Client: My target is a Vibrio protein, the immunity MXAN-0049 protein domain-containing protein: MKLQAKEDAFTKVFGIQADVDKYLYLEQTSLSGSEAIRDGEWLIFDGSSKLSTWHPITLDWLMHDDSADLEKPMVAAWGSSTFVIRHDIAPKFQEKMGASCEFLPVNVDNSVWYALNVVSKLDALDSELTEVNYKPNGRIHKTRPYKRFVVDRNKVSTPKLFKLSDTPISLYTSNAENSFLNLVTKNEFTGLSFYEIESSGS

The starting design is an 80-residue minibinder: MLTKEERVKIIKKKIEKLKEEIDDSDSDDPDNIEIADIFSNLTIPFIDRRGIDKLLKRIGIKPNSENFKIVRDILKEEYK

This is the structural model for those sequences.
Amino acid sequence: MKLQAKEDAFTKVFGIQADVDKYLYLEQTSLSGSEAIRDGEWLIFDGSSKLSTWHPITLDWLMHDDSADLEKPMVAAWGSSTFVIRHDIAPKFQEKMGASCEFLPVNVDNSVWYALNVVSKLDALDSELTEVNYKPNGRIHKTRPYKRFVVDRNKVSTPKLFKLSDTPISLYTSNAENSFLNLVTKNEFTGLSFYEIESSGS
Amino acid sequence: MLTKEERVKIIKKKIEKLKEEIDDSDSDDPDNIEIADIFSNLTIPFIDRRGIDKLLKRIGIKPNSENFKIVRDILKEEYK
């Protein structure tokens, strides 16, 4: 199998999230934005390609009661399913991650930023260790479908940056040398936090 | 004039009631789907401020920074 390149070798899997304690995040506001997403439907980045039909959307910083204490990040959340990369750092992401994702132009602060649309979606849960949470009536709990969520590292063929079929809204990375995690942390790009996901590989 | 401890207890109770309502629902209401994702996403200790504010509004709690942090901490503890 496998002669994974040394750059792709990894021992840990991480979920990717905005650091909401320190940074502002983006929202599509105004009529033009709503119409670009289709009225009554929310834009969701679920791993499907969007580049061929994409039209740039204007995003604004969402202001809260504590917004005066928050900073604009270099990588900002837009909803729960994607991150928006500042124009000046986007080329590094495009160079390192371009095979696994689309970079969709958006307008932020009168500049072009890029929404990250990860299209590498993997069926990589550990079927033996992952435990589904069933109700007594046999239905799955919608609000907590897993008692235990375990990624099988042997099934993660694209450890740089990926989605999982079972949780297609979320984005994941690894501690591989060429990973999204290392790109962000080595360059000190602001806006994100990373949380380790239980994974197996023995 | 509730203490923080009393406020946390009230919010926990309201969250559990909301989970039951969503779990028992047969509809694919987009609002329920979005809130269910907040509860179910094991990789997010609730970084989506907009989603948690929507959850707070849904349970009748003011969506301010203090209450956001309370919900975040409750959900983070549940998914350890």

How does it sit?

Consultant: All structures and outcomes here are computed, not measured. Binder Asp23 hydrogen-bonds to the target loop at His141, Lys142 and Thr143, and helix 2 lies alongside. Further along, binder Arg49 and Arg50 rest on target Tyr25, while binder Arg72 pairs with target Asp21.

Client: The first step is P45G/Y79F. Pro45 grazes target Gln17, while Tyr79 lies against target Arg144 and hydrogen-bonds to the Thr143 backbone.

Consultant: This is expected to be a much stronger binder, and it becomes the template for further replacements. Phe79 keeps only the Arg144 contact, while binder Ile47 gains a backbone bond to Gln17 and binder Ile44 reaches target Phe149. Glycine may let the loop settle better, though neither replacement is isolated.

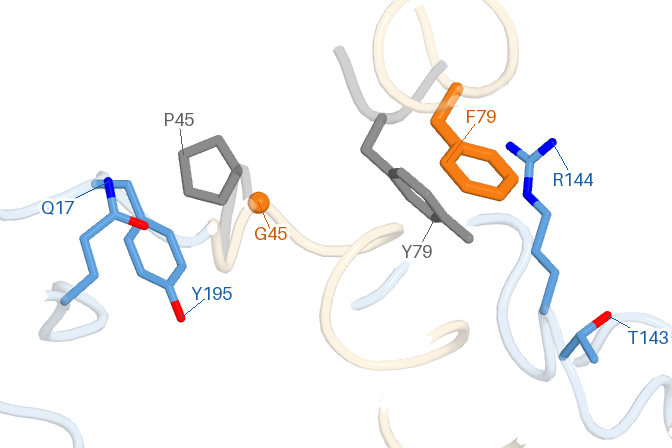
P45G/Y79F near target Gln17, Thr143, Arg144 and Tyr195, with old side chains gray, new ones orange and target residues blue. These views use one predicted model apiece and draw its polar contacts as dashes; the text follows the consensus of the predictions, so the two can differ.

Client: What about D37Q/D53E? Asp37 brushes target Ile169, and Asp53 brushes target Tyr25 and His64.

Consultant: A much weaker binder is expected. Gln37 has no lasting contact, while Glu53 hydrogen-bonds to both Tyr25 and His64, so the contacts do not explain the drop.

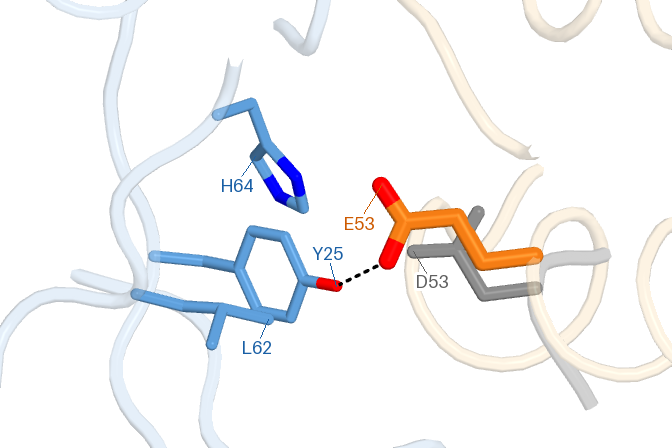
D53E beside target Tyr25, Leu62 and His64.

Client: And E34D/R49P? Glu34 has no steady partner, while Arg49, in helix 3, rests on target Val20, Tyr25 and His64.

Consultant: It is expected to be a far weaker binder, with no reliable placement on the target. Proline removes the long side chain and may distort the helix, although Asp34 could contribute.

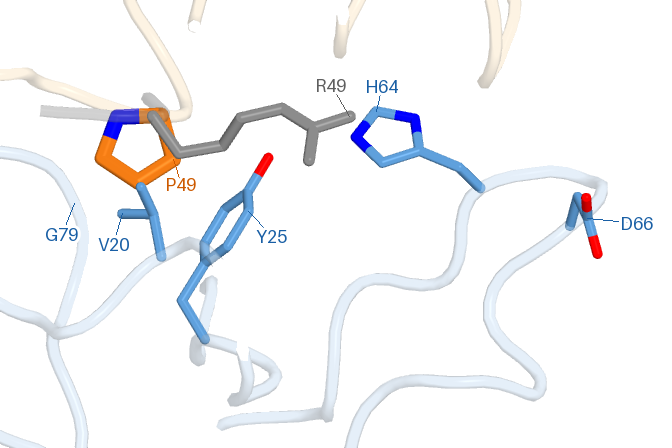
R49P near target Val20, Tyr25, His64 and Asp66.

Client: Next is S40A/R50Y. Ser40 touches target Pro145 and shares a backbone bond with Thr143; Arg50 touches target Tyr25 and Gly79.

Consultant: The pair is expected to give a stronger binder, and both replacements join the template. Ala40 keeps Pro145 but loses the bond, and Tyr50 spreads across target Tyr25, Glu27, Gly79 and Ser80. The ring may cover this patch better, while alanine may steady helix 2.

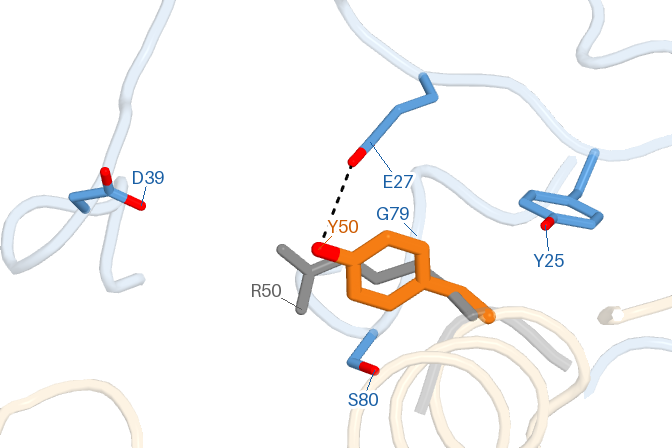
R50Y among target Tyr25, Glu27, Gly79 and Ser80.

Client: How does F39W/R49Y fare? Phe39 touches target Thr143; Arg49 lies on target Val20, Tyr25 and His64 and pairs with Asp66.

Consultant: Expect a much weaker binder. No trustworthy arrangement emerges. Tyrosine cannot supply arginine's salt bridge, and tryptophan may be too bulky.

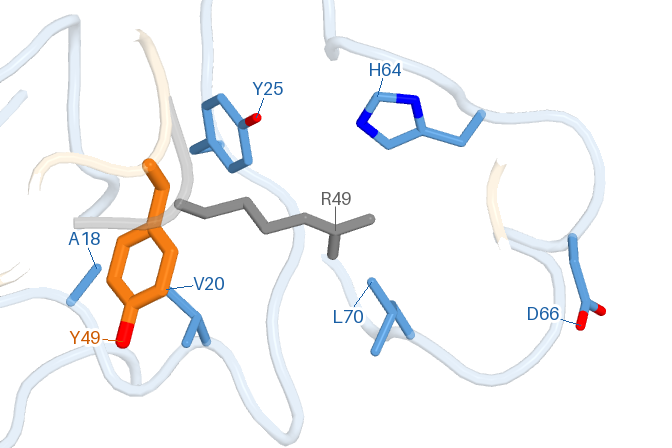
R49Y near target Val20, Tyr25, His64 and Asp66.

Client: In T43V/F68H, Thr43 starts against target Arg144 and Phe68 against target Val20.

Consultant: This too is expected to be a much weaker binder, and its position is uncertain. Histidine may be too polar for Val20, or the threonine hydroxyl may matter.

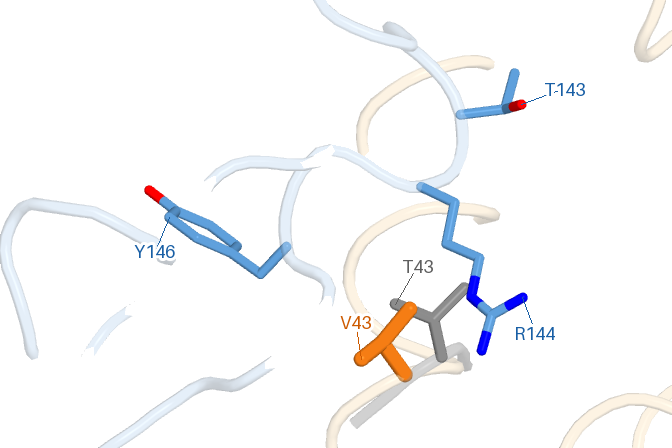
T43V beside target Thr143, Arg144 and Tyr146.

Client: What of D23W/R72D? Asp23 bonds to target Lys135, His141, Lys142 and Thr143, and Arg72 pairs with target Asp21.

Consultant: A far weaker binder is expected, with no dependable binding geometry. Tryptophan probably disrupts the hydrogen-bond network, while Asp72 would face a like charge.

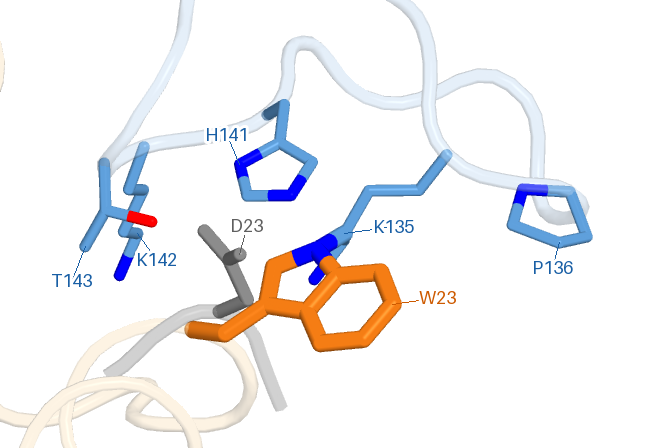
D23W near target Lys135, His141, Lys142 and Thr143.

Client: E34R/I44R changes helix 2, where Glu34 now touches target Trp42 and binder Ile44 touches target Phe149 and Thr167.

Consultant: That is expected to be a weaker binder. Arg34 meets Trp42 and the target's own Ile44. Arg44 keeps both partners and adds a backbone bond to target Tyr195. Placing charge against hydrophobic surfaces may outweigh those gains.

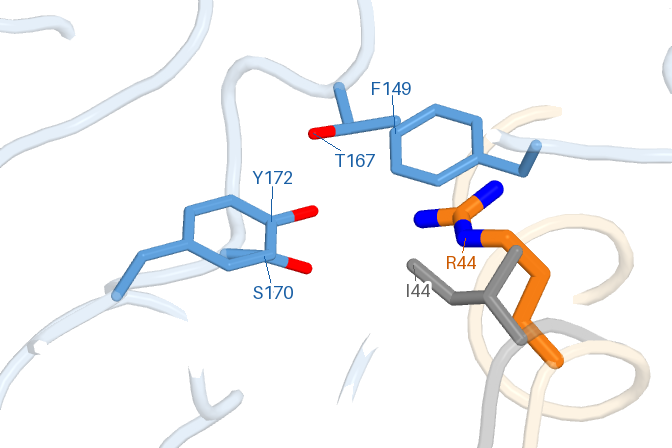
I44R among target Phe149, Thr167, Ser170 and Tyr172.

Client: And K19R/D48E? Lys19 leans on target Thr143, and Asp48 hydrogen-bonds to target Ser80.

Consultant: Although both charges are preserved, a weaker binder is expected. Arg19 only skims the target, and Glu48 touches Ser80 without the bond, suggesting that length and shape matter here.

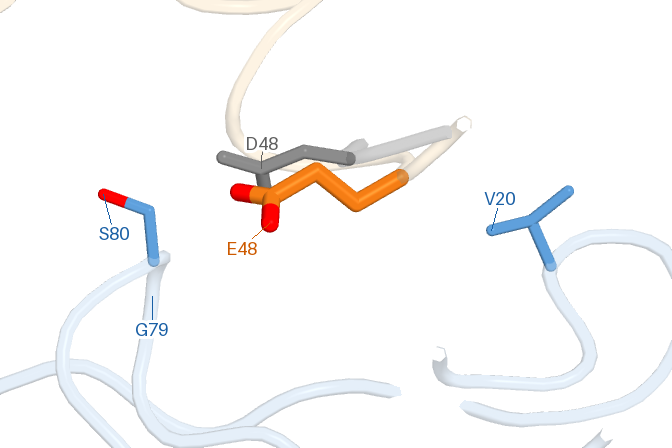
D48E beside target Val20, Gly79 and Ser80.

Client: Consider F39Y/F79L. Those rings rest on target Thr143 and Arg144, respectively.

Consultant: The result is expected to be a weaker binder. Tyr39 keeps its contact, but Leu79 hardly reaches Arg144, and binder Asp23 loses its bond to target His141. Either replacement could be responsible.

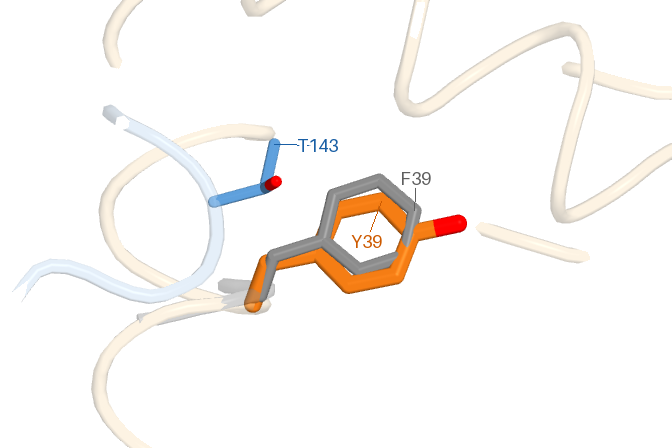
F39Y beside target Thr143.

Client: What about D23E/F39Y, changing the aspartate bonded to the target's His141 loop and the ring on target Thr143?

Consultant: Again, expect a weaker binder. Tyr39 stays on Thr143. Glu23 loses the His141 bond and forms a salt bridge with target Lys135, which binder Asp24 gives up. Tyr39, shared with the previous step, is a plausible cause.

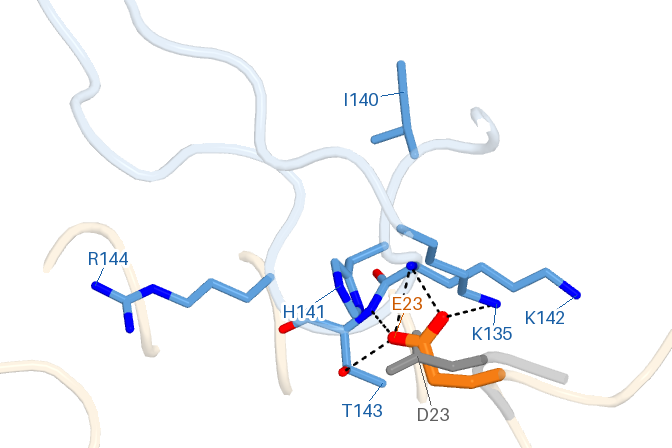
D23E among target Lys135, His141, Lys142 and Thr143.

Client: In F46Q/F79A, loop residue Phe46 starts on target Gln17 and Tyr195, and Phe79 on target Arg144.

Consultant: This is expected to be about as strong a binder, so the template stays. Gln46 retains Tyr195 and hydrogen-bonds to target Ser170, while Ala79 makes a backbone bond to Arg144. New polar contacts may offset the lost rings.

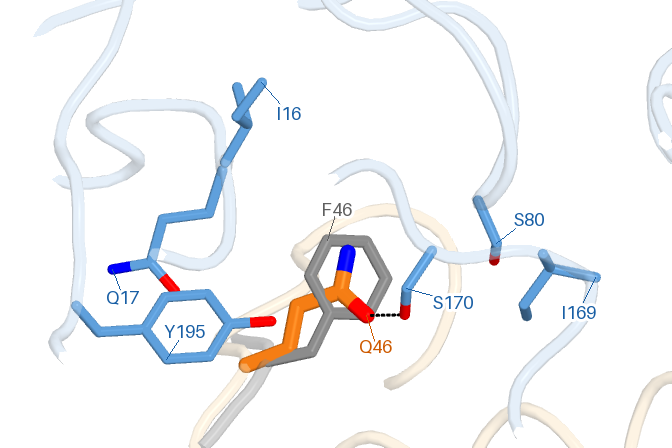
F46Q near target Gln17, Ser170 and Tyr195.

Client: And N41S/N64S? Asn41 hydrogen-bonds to target Ser170, while Asn64 grazes target Asp65.

Consultant: Expected binding is essentially unchanged, and neither replacement is kept. Ser41 loses the bond and Ser64 has no regular partner. Binder Ile33 and Asp37 gain contact with target Trp42, perhaps compensating.

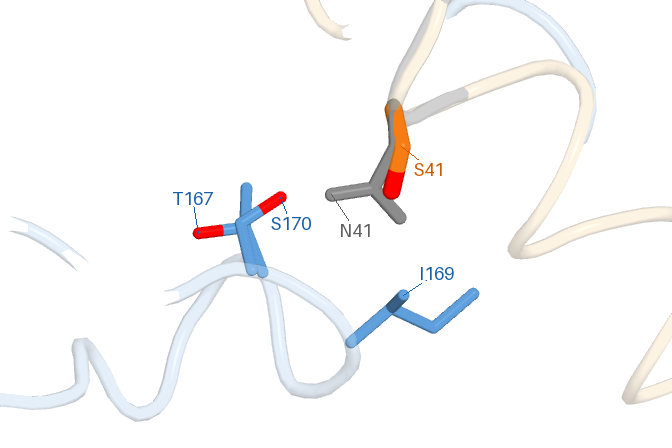
N41S beside target Thr167, Ile169 and Ser170.

Client: Next comes A36Q/Y50N. Ala36 touches target Lys142, and Tyr50 covers target Tyr25, Glu27, Gly79 and Ser80.

Consultant: It is expected to be a much weaker binder. Gln36 still touches Lys142; Asn50 bonds to Glu27 but leaves Ser80. A small amide probably cannot replace the ring's broad surface, though Gln36 may also cost something.

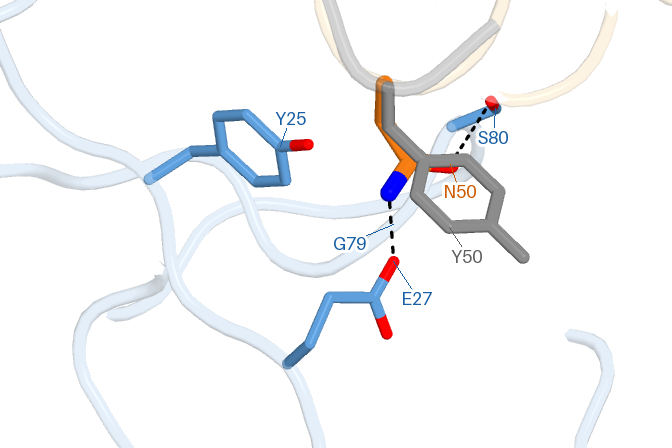
Y50N among target Tyr25, Glu27, Gly79 and Ser80.

Client: How about D23E/E34I? Asp23 holds the target's His141 loop, and Glu34 touches target Trp42.

Consultant: A comparable binder is expected, leaving the template unchanged. Glu23 again pairs with target Lys135, and Ile34 makes no lasting contact. Glutamate seems tolerable at 23, which adds to the suspicion on Tyr39 earlier.

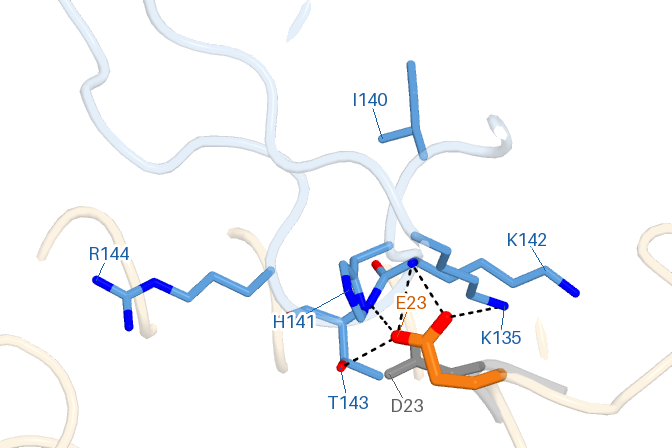
D23E near target Lys135, His141, Lys142 and Thr143.

Client: What happens with R49K/G51T? Arg49 contacts target Val20, Tyr25, His64 and Asp66, while Gly51 skims target Ser80.

Consultant: Expect a far weaker binder. Lys49 keeps Val20 and bonds to His64 but loses Tyr25 and Asp66. Thr51 still skims Ser80, which loses its bond to binder Asp48. Positive charge alone may be insufficient at 49, or threonine may disturb the neighboring loop.

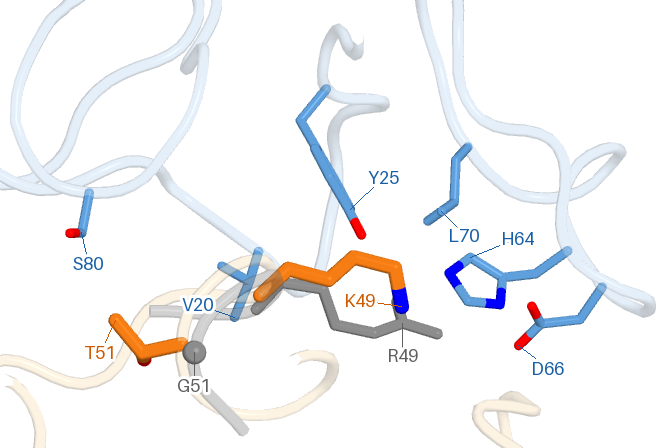
R49K/G51T near target Val20, Tyr25, His64, Asp66 and Ser80.

Client: And I47K/Y50R? Ile47 rests on target Gln17 and makes a backbone bond to it; Tyr50 covers the target's Tyr25 patch.

Consultant: This is expected to be a much weaker binder. Lys47 keeps only the backbone bond. Arg50 gains target Trp42 and a salt bridge with target Glu27 but leaves Ser80. Those gains apparently cannot replace the isoleucine and tyrosine packing.

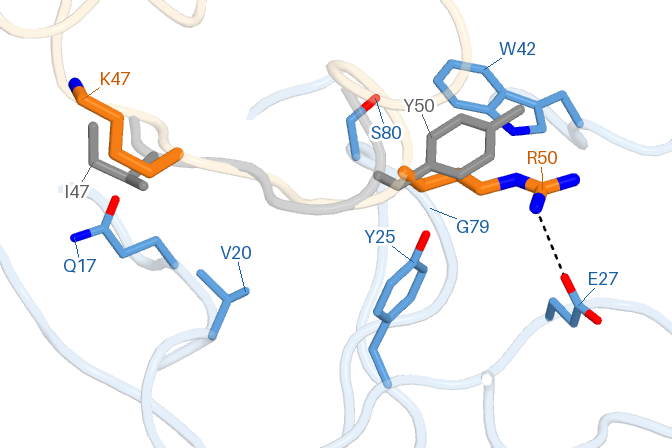
I47K/Y50R near target Gln17, Tyr25, Glu27, Trp42 and Ser80.

Client: Which design comes out best?

Consultant: The template carrying S40A/P45G/R50Y/Y79F, expected to be a much stronger binder than the start: MLTKEERVKIIKKKIEKLKEEIDDSDSDDPDNIEIADIFANLTIGFIDRYGIDKLLKRIGIKPNSENFKIVRDILKEEFK

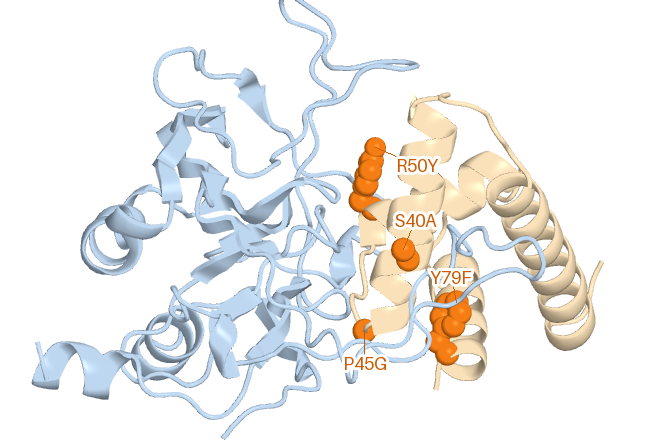
The final complex, with the target pale blue, the binder pale orange and side chains that differ from the start as orange spheres.

Client: So what does this target want?

Consultant: The predictions favor an acidic residue at binder position 23 for the target's His141 loop, arginine at 49 spanning target Tyr25 and Asp66, and tyrosine at 50 beside it. They also favor a binder loop with Gly45, Ile47 and Asp48, hydrophobic side chains at 39, 44 and 68, and Arg72 opposite target Asp21. Binder positions 41, 46, 64 and 79 appear more forgiving.

Because replacements come in pairs, these individual preferences are inferences. The predictions argue against replacing Arg49, putting charge on hydrophobic contacts, or trading the Tyr50 ring for a hydrogen bond or salt bridge.